Student: The target is a WYL domain-containing protein from unclassified Nitrososphaerota.

Target sequence: MNTSIIRNAIANKEVIEFTYQGYPRVAEPHVYGIKAGKRKILVYQIGGLTSSGKIPDWRLVNIDEISGLRVIKDQKFAGPREYHEANYKDWDTVIASAK

Starting nanobody sequence: QVQLVESGGGLVQAGGSLRLSCAASGSTISDYHVGWYRQAPGKQRDFLAVILSDGDTTYADSVKGRFTISRDNAKNTAYLQMNSLKVEDTAVYYCAAVRPFSTSASYWGQGTQVTVSS

Here is the predicted structure of the unmutated complex.
């Protein structure tokens, strides 16, 4: 996995598309880091498919399981979203975060 | 808008084969990512296979080597070839489609039952 694409998409607030657990997803990448010893990205899924059927919603994604990663050049997001991150706190390391 | 209709489900003996079809209308299927999923009673929906609009395919480990996803653009249809079926493959099978790079709504078929008897 080329993590520079993810870090740049977070810094530039660019929407990405990727496949995760067999579901193509369109999402805003918000945080990339180490959580519970694994490389993860916190995304806000705004399109595509999901097993739960809830879109939009937050997804915590194991970066080593994503494929087909592409940046959608003409789609940006506004930046951090207002929410409580109780379920997504306690990162071991934050490598990149949307500002 | 695309409409998806699955067919090809039914009762089959363990070790047998089925081919599921996902016929699309209202749009060109090759413009979409298309996937096959299944759900058994009381379980979460499982991913099986996906073919992206550019032709790339991905399979769940549990079906790799037994299931093959394909599409026929001339017939506007995606397929799931299922070989070496096992009792645990019993489920309702769904096809789904979504446009690449889009926040548009996803489209799902109504599902087709596959029952594998021992």
């Amino acid at each position: 996995m080329n993590t520079s694409i993810i870090r740049n998409a977070i810094a530039n607030k660019e929407v990405i598309e990727f496949t995760y657990q067999g579901y193509p997803r369109v999402a805003e990448p918000h945080v990339y880091g180490i959580k519970a010893g694994k490389r993860k990205i916190l995304v806000y899924q705004i399109g595509g498919l999901t097993s739960s059927g809830k879109i939009p919603d937050w997804r915590l994604v194991n970066i080593d399981e994503i494929s087909g990663l592409r940046v959608i050049k003409d789609q940006k997001f506004a930046g951090p979203r207002e929410y409580h991150e109780a379920n997504y706190k306690d990162w071991d390391t934050v490598i990149a975060s949307a500002k | 808008q695309v409409q998806l209709v699955e067919s090809g489900g039914g009762l089959v003996q363990a070790g047998g084969s089925l081919r599921l079809s996902c016929a699309a209308s209202g749009s060109t299927i090759s413009d979409y990512h298309v996937g096959w999923y299944r759900q058994a009673p009381g379980k979460q929906r499982d991913f099986l296979a996906v073919i992206l609009s550019d032709g790339d395919t991905t399979y769940a480990d549990s079906v790799k080597g037994r299931f093959t996803i394909s599409r026929d653009n001339a017939k506007n249809t995606a397929y799931l070839q299922m070989n070496s079926l096992k009792v645990e493959d019993t489920a309702v099978y769904y096809c789904a489609a979504v446009r690449p790079f889009s926040t548009s709504a996803s489209y799902w078929g109504q599902g087709t039952q596959v029952t594998v008897s021992s």

Tutor: All the structures and binding outcomes here are computed predictions, and none has been measured.

Student: Numbering each chain sequentially, the binder's Val50 in CDR2 rests on target Pro24, and its Ser102 in CDR3 grazes target Val26, Gly47 and Gly48. Is V50W with S102A affinity-enhancing, affinity-reducing or affinity-neutral?

Tutor: Affinity-reducing, by prediction, so the starting sequence remains the working design. The mutant has no reliable pose. Tryptophan may be too bulky beside target Pro24, though the loss of the serine hydroxyl could also matter.

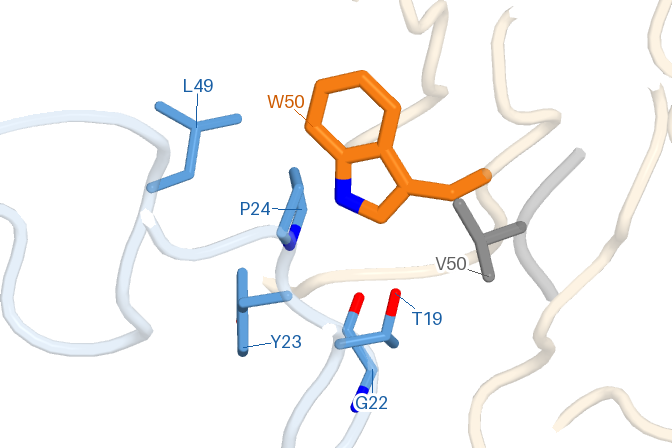
V50W near target Gly22, Tyr23 and Pro24, with the old side chain gray, the new one orange and target residues blue. The close-ups each come from a single predicted structure, whose polar contacts are dashed; some don't hold up in repeat predictions, and the text doesn't count them.

Student: In the binder's CDR3, Ala96 touches target Leu49 and Thr103 touches target Ile46. How does binding shift, if at all, with A96D and T103K?

Tutor: Predicted binding shifts sharply downward, and the binder cannot be placed with confidence. Both swaps put a charge against a hydrophobic side chain, where shedding water is probably costly.

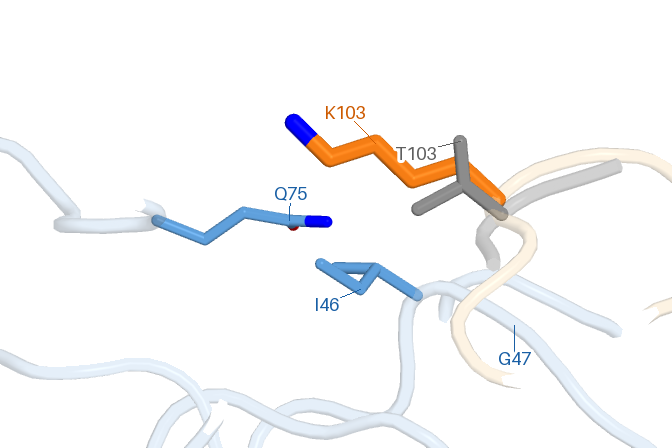
T103K beside target Ile46, Gly47 and Gln75.

Student: Binder Phe101 lies against target Glu17, Arg70 and Ile72, and its backbone hydrogen-bonds to Glu17. Binder Ser106 meets target Leu49. Would you expect F101Q with S106T to help engagement?

Tutor: No, it should hinder engagement. No dependable pose emerges. Losing the aromatic ring or crowding position 106 with an extra methyl could each be responsible.

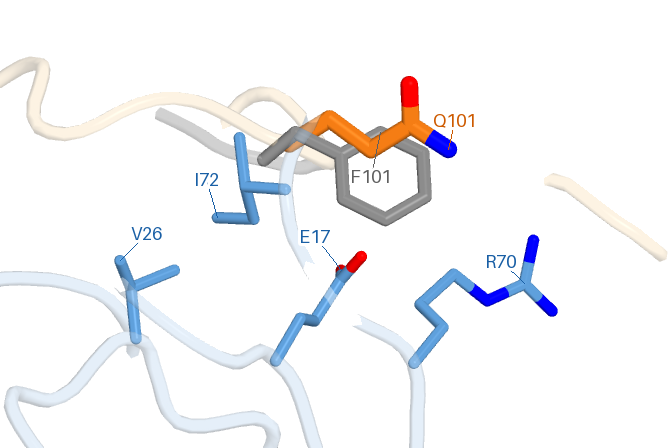
F101Q among target Glu17, Val26, Arg70 and Ile72.

Student: Pro100 in the binder's CDR3 only brushes target Glu17. How would you categorise P100A?

Tutor: Affinity-enhancing in the model, so it enters the working design. Ala100 still only brushes Glu17, and binder Val98 loses its contact with target Pro24, so the contacts don't explain the gain. Removing proline's backbone constraint may let the loop settle more comfortably.

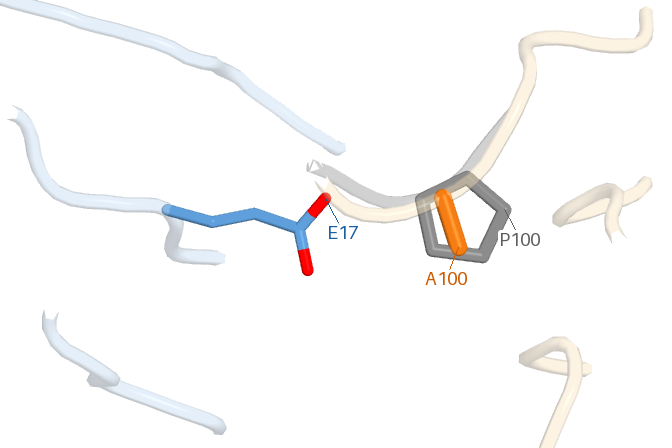
P100A next to target Glu17.

Student: Does binding shift with F101K, which removes the binder's ring from target Glu17, Arg70 and Ile72?

Tutor: Predicted binding hardly shifts, and Phe101 stays. Lys101 keeps the backbone hydrogen bond to Glu17, adds one to target Gln75 and still touches Ile72. The ring appears dispensable, perhaps because lysine's long carbon chain replaces some of its packing.

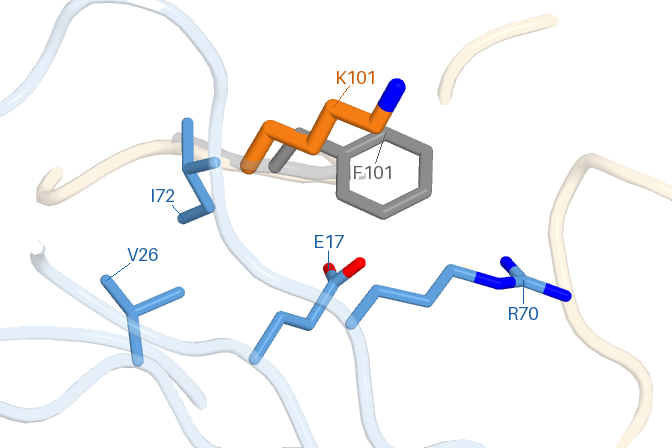
F101K with target Glu17, Val26, Arg70 and Ile72.

Student: His33 in the binder's CDR1 hydrogen-bonds to target Glu17 and leans on Pro24. Asp54 in CDR2 forms a salt bridge with target Arg70. Should H33Y with D54Y help?

Tutor: No, it should hinder engagement severely, and the pose becomes uncertain. Tyrosine cannot replace aspartate's charge opposite Arg70, and it may be too long to reproduce histidine's bond to Glu17.

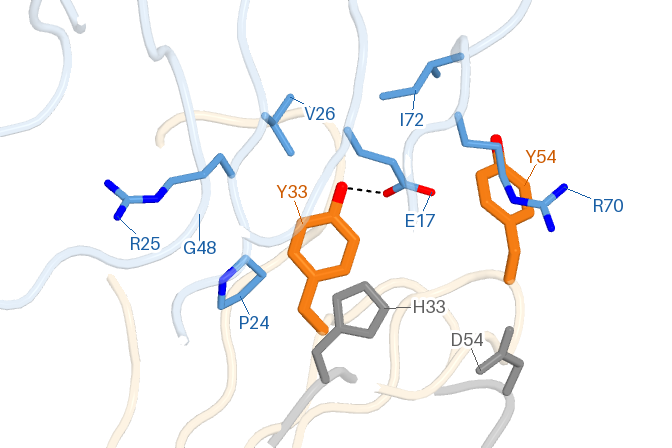
H33Y and D54Y facing target Glu17, Pro24 and Arg70.

Student: In the binder's CDR3, Val98 sits against target Gly48 and Leu49, while Ala105 has no lasting target contact. Which category fits V98A with A105K?

Tutor: It is predicted to be affinity-enhancing, and both swaps join P100A in the working design. Ala98 keeps both contacts, and Lys105 makes no steady one. Alanine may fit more easily against this target loop, or lysine may suit an exposed position; the pair doesn't separate those effects.

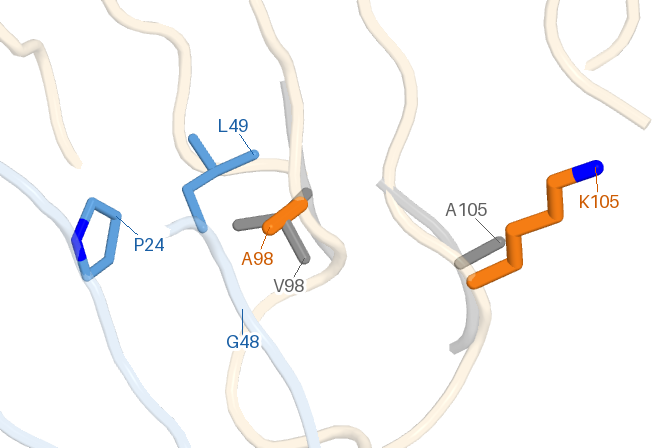
V98A and A105K, shown with target Pro24, Gly48 and Leu49.

Student: Binder His33 contacts target Glu17 and Pro24, and binder Ala98 contacts target Gly48 and Leu49. How does binding move with H33Y and A98V?

Tutor: Steeply downward in the prediction, with no trustworthy pose. Both mutants containing H33Y fare badly, which suggests that histidine's bond to Glu17 matters, but restoring valine could contribute here.

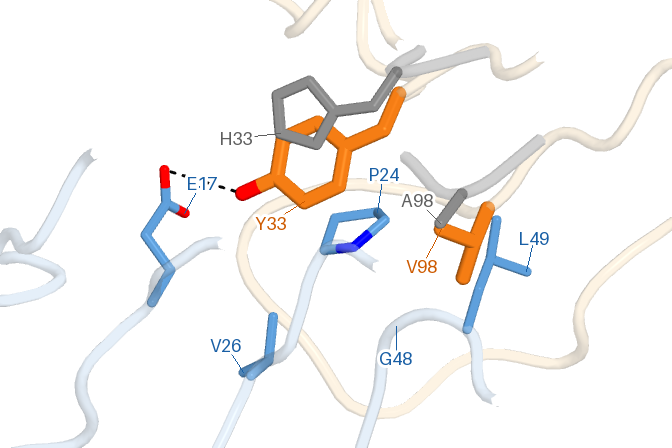
H33Y and A98V near target Glu17, Pro24, Gly48 and Leu49.

Student: Would A98Q with F101Y help? These swaps replace the binder's alanine on target Gly48 and Leu49, and its phenylalanine on target Glu17, Arg70 and Ile72.

Tutor: No, modelled engagement seems unaffected, so neither is kept. Gln98 touches Gly48 and hydrogen-bonds to its backbone, but leaves Leu49. Tyr101 retains the Glu17 contacts and adds a hydrogen bond to Arg70, but leaves Ile72. Binder Thr103 also trades target Ile46 for Gln75. New polar bonds may roughly offset lost hydrophobic packing.

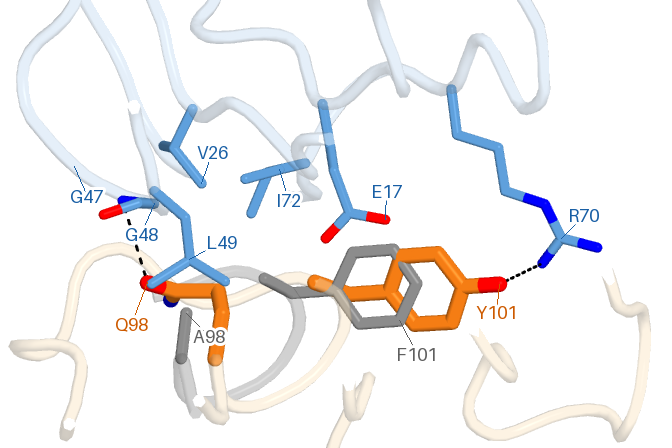
F101Y and A98Q with target Glu17, Gly48, Leu49 and Arg70.

Student: Binder Ala100 skims target Glu17, beside Phe101 with its backbone bond to that same residue. How would you class A100S with F101I?

Tutor: Strongly affinity-reducing, as computed. Ser100 makes only glancing contacts. Ile101 rests on target Gln75, having lost the Glu17 bond and all of phenylalanine's packing, and binder Ser102 takes over target Ile46 from Thr103. The loop seems to rearrange, possibly because isoleucine branches at its beta carbon, right beside the backbone, although serine may share the blame.

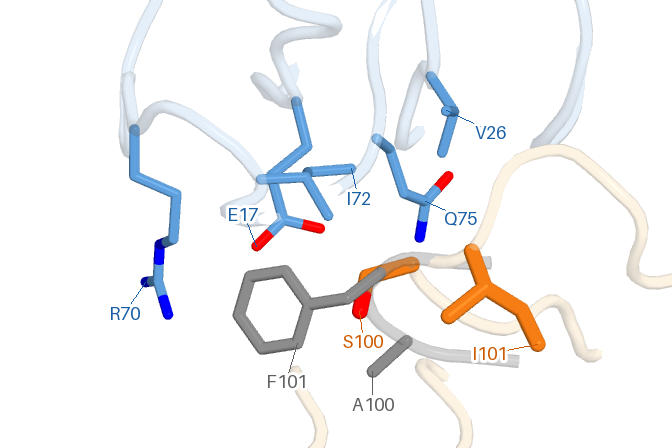
F101I and A100S among target Glu17, Arg70, Ile72 and Gln75.

Student: What happens to binding with F101T and T103S, given that binder Phe101 covers target Glu17, Arg70 and Ile72, and binder Thr103 meets target Ile46?

Tutor: It is predicted to fall a long way, and no convincing pose is found. Both side chains shrink, so the loop probably has less surface to lay against the target.

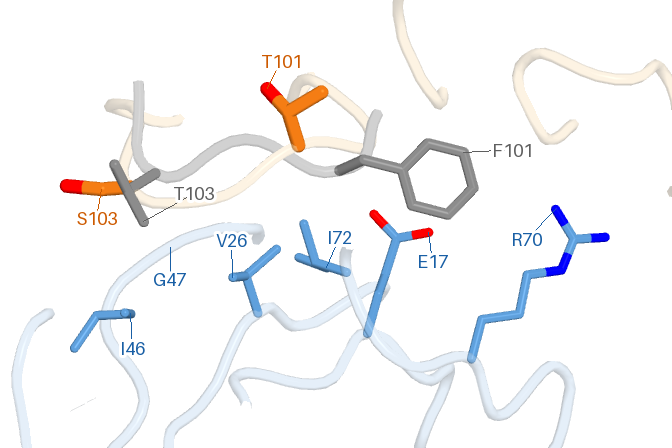
F101T and T103S laid onto the earlier design's pose, near target Glu17, Ile46, Arg70 and Ile72.

Student: Binder Thr103 touches target Ile46, and binder Ser106 now hydrogen-bonds to the backbone of target Gly48. Would you expect T103S with S106T to help?

Tutor: No, it should hinder engagement greatly, leaving the placement unresolved. Yet the swaps merely remove one methyl and add another. Position 103 may need that carbon against Ile46, or position 106 may lack room for it.

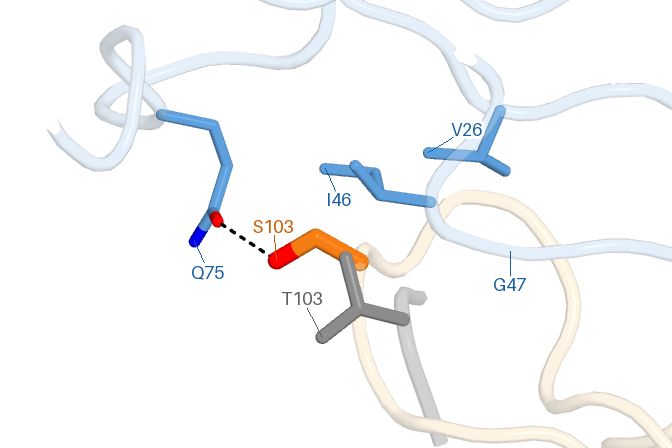
T103S beside target Val26, Ile46, Gly47 and Gln75.

Student: Asp31 in the binder's CDR1 has no stable target contact, and binder Ala98 lies on target Gly48 and Leu49. Categorise D31R with A98V.

Tutor: Markedly affinity-reducing, by prediction. Arg31 finds no steady partner. Val98 adds target Pro24 to its contacts, but binder Ser106 loses its bond to Gly48, and binder Trp108 parts from target Tyr23. Valine may nudge its neighbours out of place. Since the larger glutamine is tolerated in another pair, branching is a likelier problem than size, though the charge reversal at 31 could also hurt.

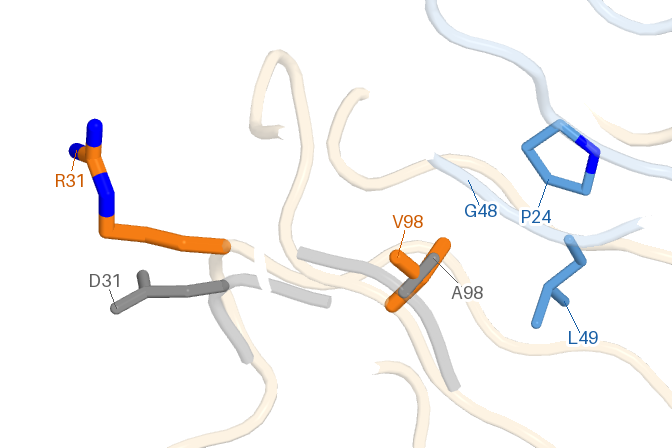
A98V and D31R, shown with target Pro24, Gly48 and Leu49.

Student: Binder Arg99 makes no persistent target contact, and Ala100 only grazes target Glu17. How does binding shift with R99K and A100F?

Tutor: Far downward in the model, with no reliable pose to explain it. Phenylalanine could crowd the space near Glu17, or arginine could be supporting the shape of CDR3.

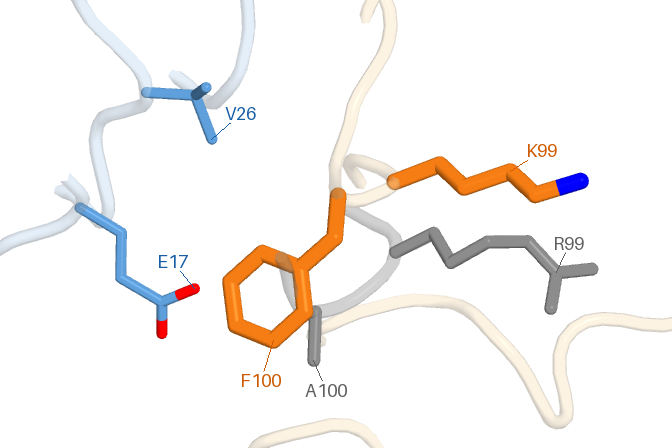
A100F and R99K near target Glu17 and Val26.

Student: Should R99H with S102L help? Binder Arg99 has no steady partner on the target, and binder Ser102 lightly touches target Val26, Gly47 and Gly48.

Tutor: No, it should hinder engagement badly. The mutant's placement is uncertain, and such sparse original contacts don't account for the drop. Both mutants that replace Arg99 do poorly, hinting at a structural role, but leucine might simply be too large at 102.

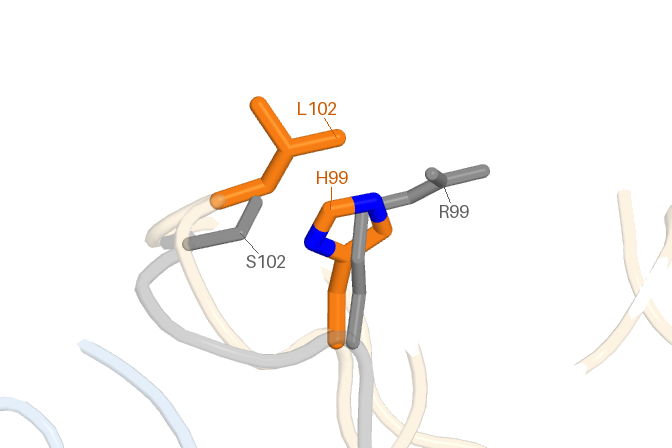
S102L and R99H, with no target residue close enough to be drawn.

Student: Binder Ser104 has no regular target contact, while binder Ser106 hydrogen-bonds to the backbone of target Gly48. Where does S104K with S106G belong?

Tutor: It is computed to be affinity-enhancing, and both swaps enter the working design. Lys104 and Gly106 each form a backbone-to-backbone hydrogen bond with Gly48. Binder Lys105 now also lies against target Ile55 and bonds to its backbone. Glycine's small size and flexibility may let the two main chains draw together, though Lys104 could contribute as well.

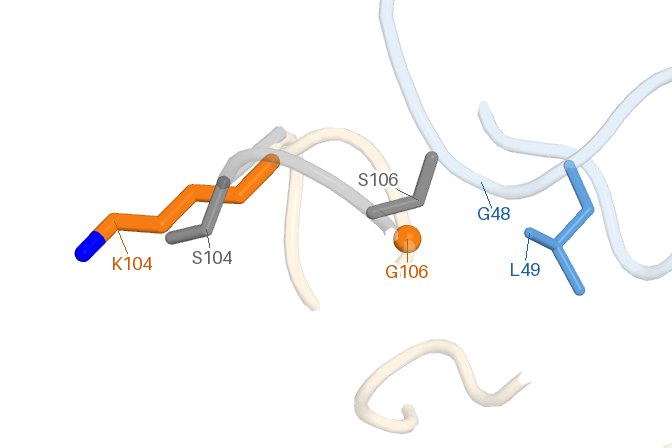
S106G and S104K alongside target Gly48 and Leu49.

Student: Binder Thr103 now touches both Ile46 and Gln75 of the target. Does T103H shift binding?

Tutor: Not appreciably in the prediction, so Thr103 stays. His103 keeps both contacts and hydrogen-bonds to Gln75, as does the backbone of binder Phe101. However, binder Lys105 loses its bond to target Ile55, so gains and losses may cancel.

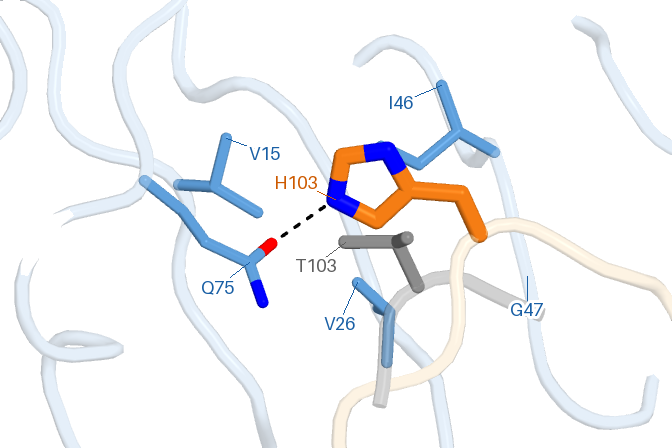
T103H among target Val15, Val26, Ile46 and Gln75.

Student: Which design comes out best overall?

Tutor: The one carrying V98A, P100A, S104K, A105K and S106G, all in CDR3. It is predicted to bind far better than the start, and its interface is modelled with confidence.

Final sequence: QVQLVESGGGLVQAGGSLRLSCAASGSTISDYHVGWYRQAPGKQRDFLAVILSDGDTTYADSVKGRFTISRDNAKNTAYLQMNSLKVEDTAVYYCAAARAFSTKKGYWGQGTQVTVSS

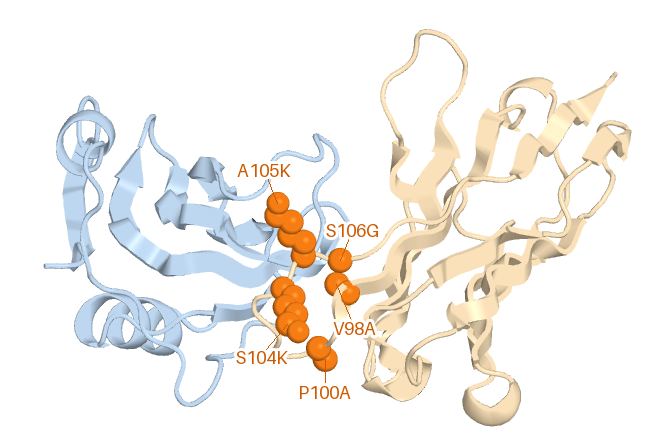
The whole final complex, with the target pale blue, the binder pale orange and the side chains that differ from the start as orange spheres.

Student: So what does this target want from a binder?

Tutor: The predictions favor a CDR3 that fits closely against the target's Gly48 and Leu49 loop. Small alanines at binder positions 96 and 98 supply packing, Lys104 and Gly106 bond through their backbones, and Lys105 reaches target Ile55. Alanine is preferred to proline at 100, the only gain traced to a single swap.

Binder position 101 does best with its backbone bonded to target Glu17, which phenylalanine, tyrosine and lysine all allow. At 103, threonine or histidine covers target Ile46 and Gln75. Outside CDR3, the favored design keeps His33 bonded to target Glu17 and Val50 on target Pro24, while its framework aromatics Tyr37, Phe47 and Trp108 cover target Gln21 to Tyr23 and Leu49.

The predictions disfavor mutants with charges at binder positions 96 and 103, serine at 103, beta-branched residues at 98, 101 or 106, bulky replacements at 33, 50, 54, 100 or 102, or the loss of Arg99. Those warnings all come from paired swaps, so each is tentative for any one position.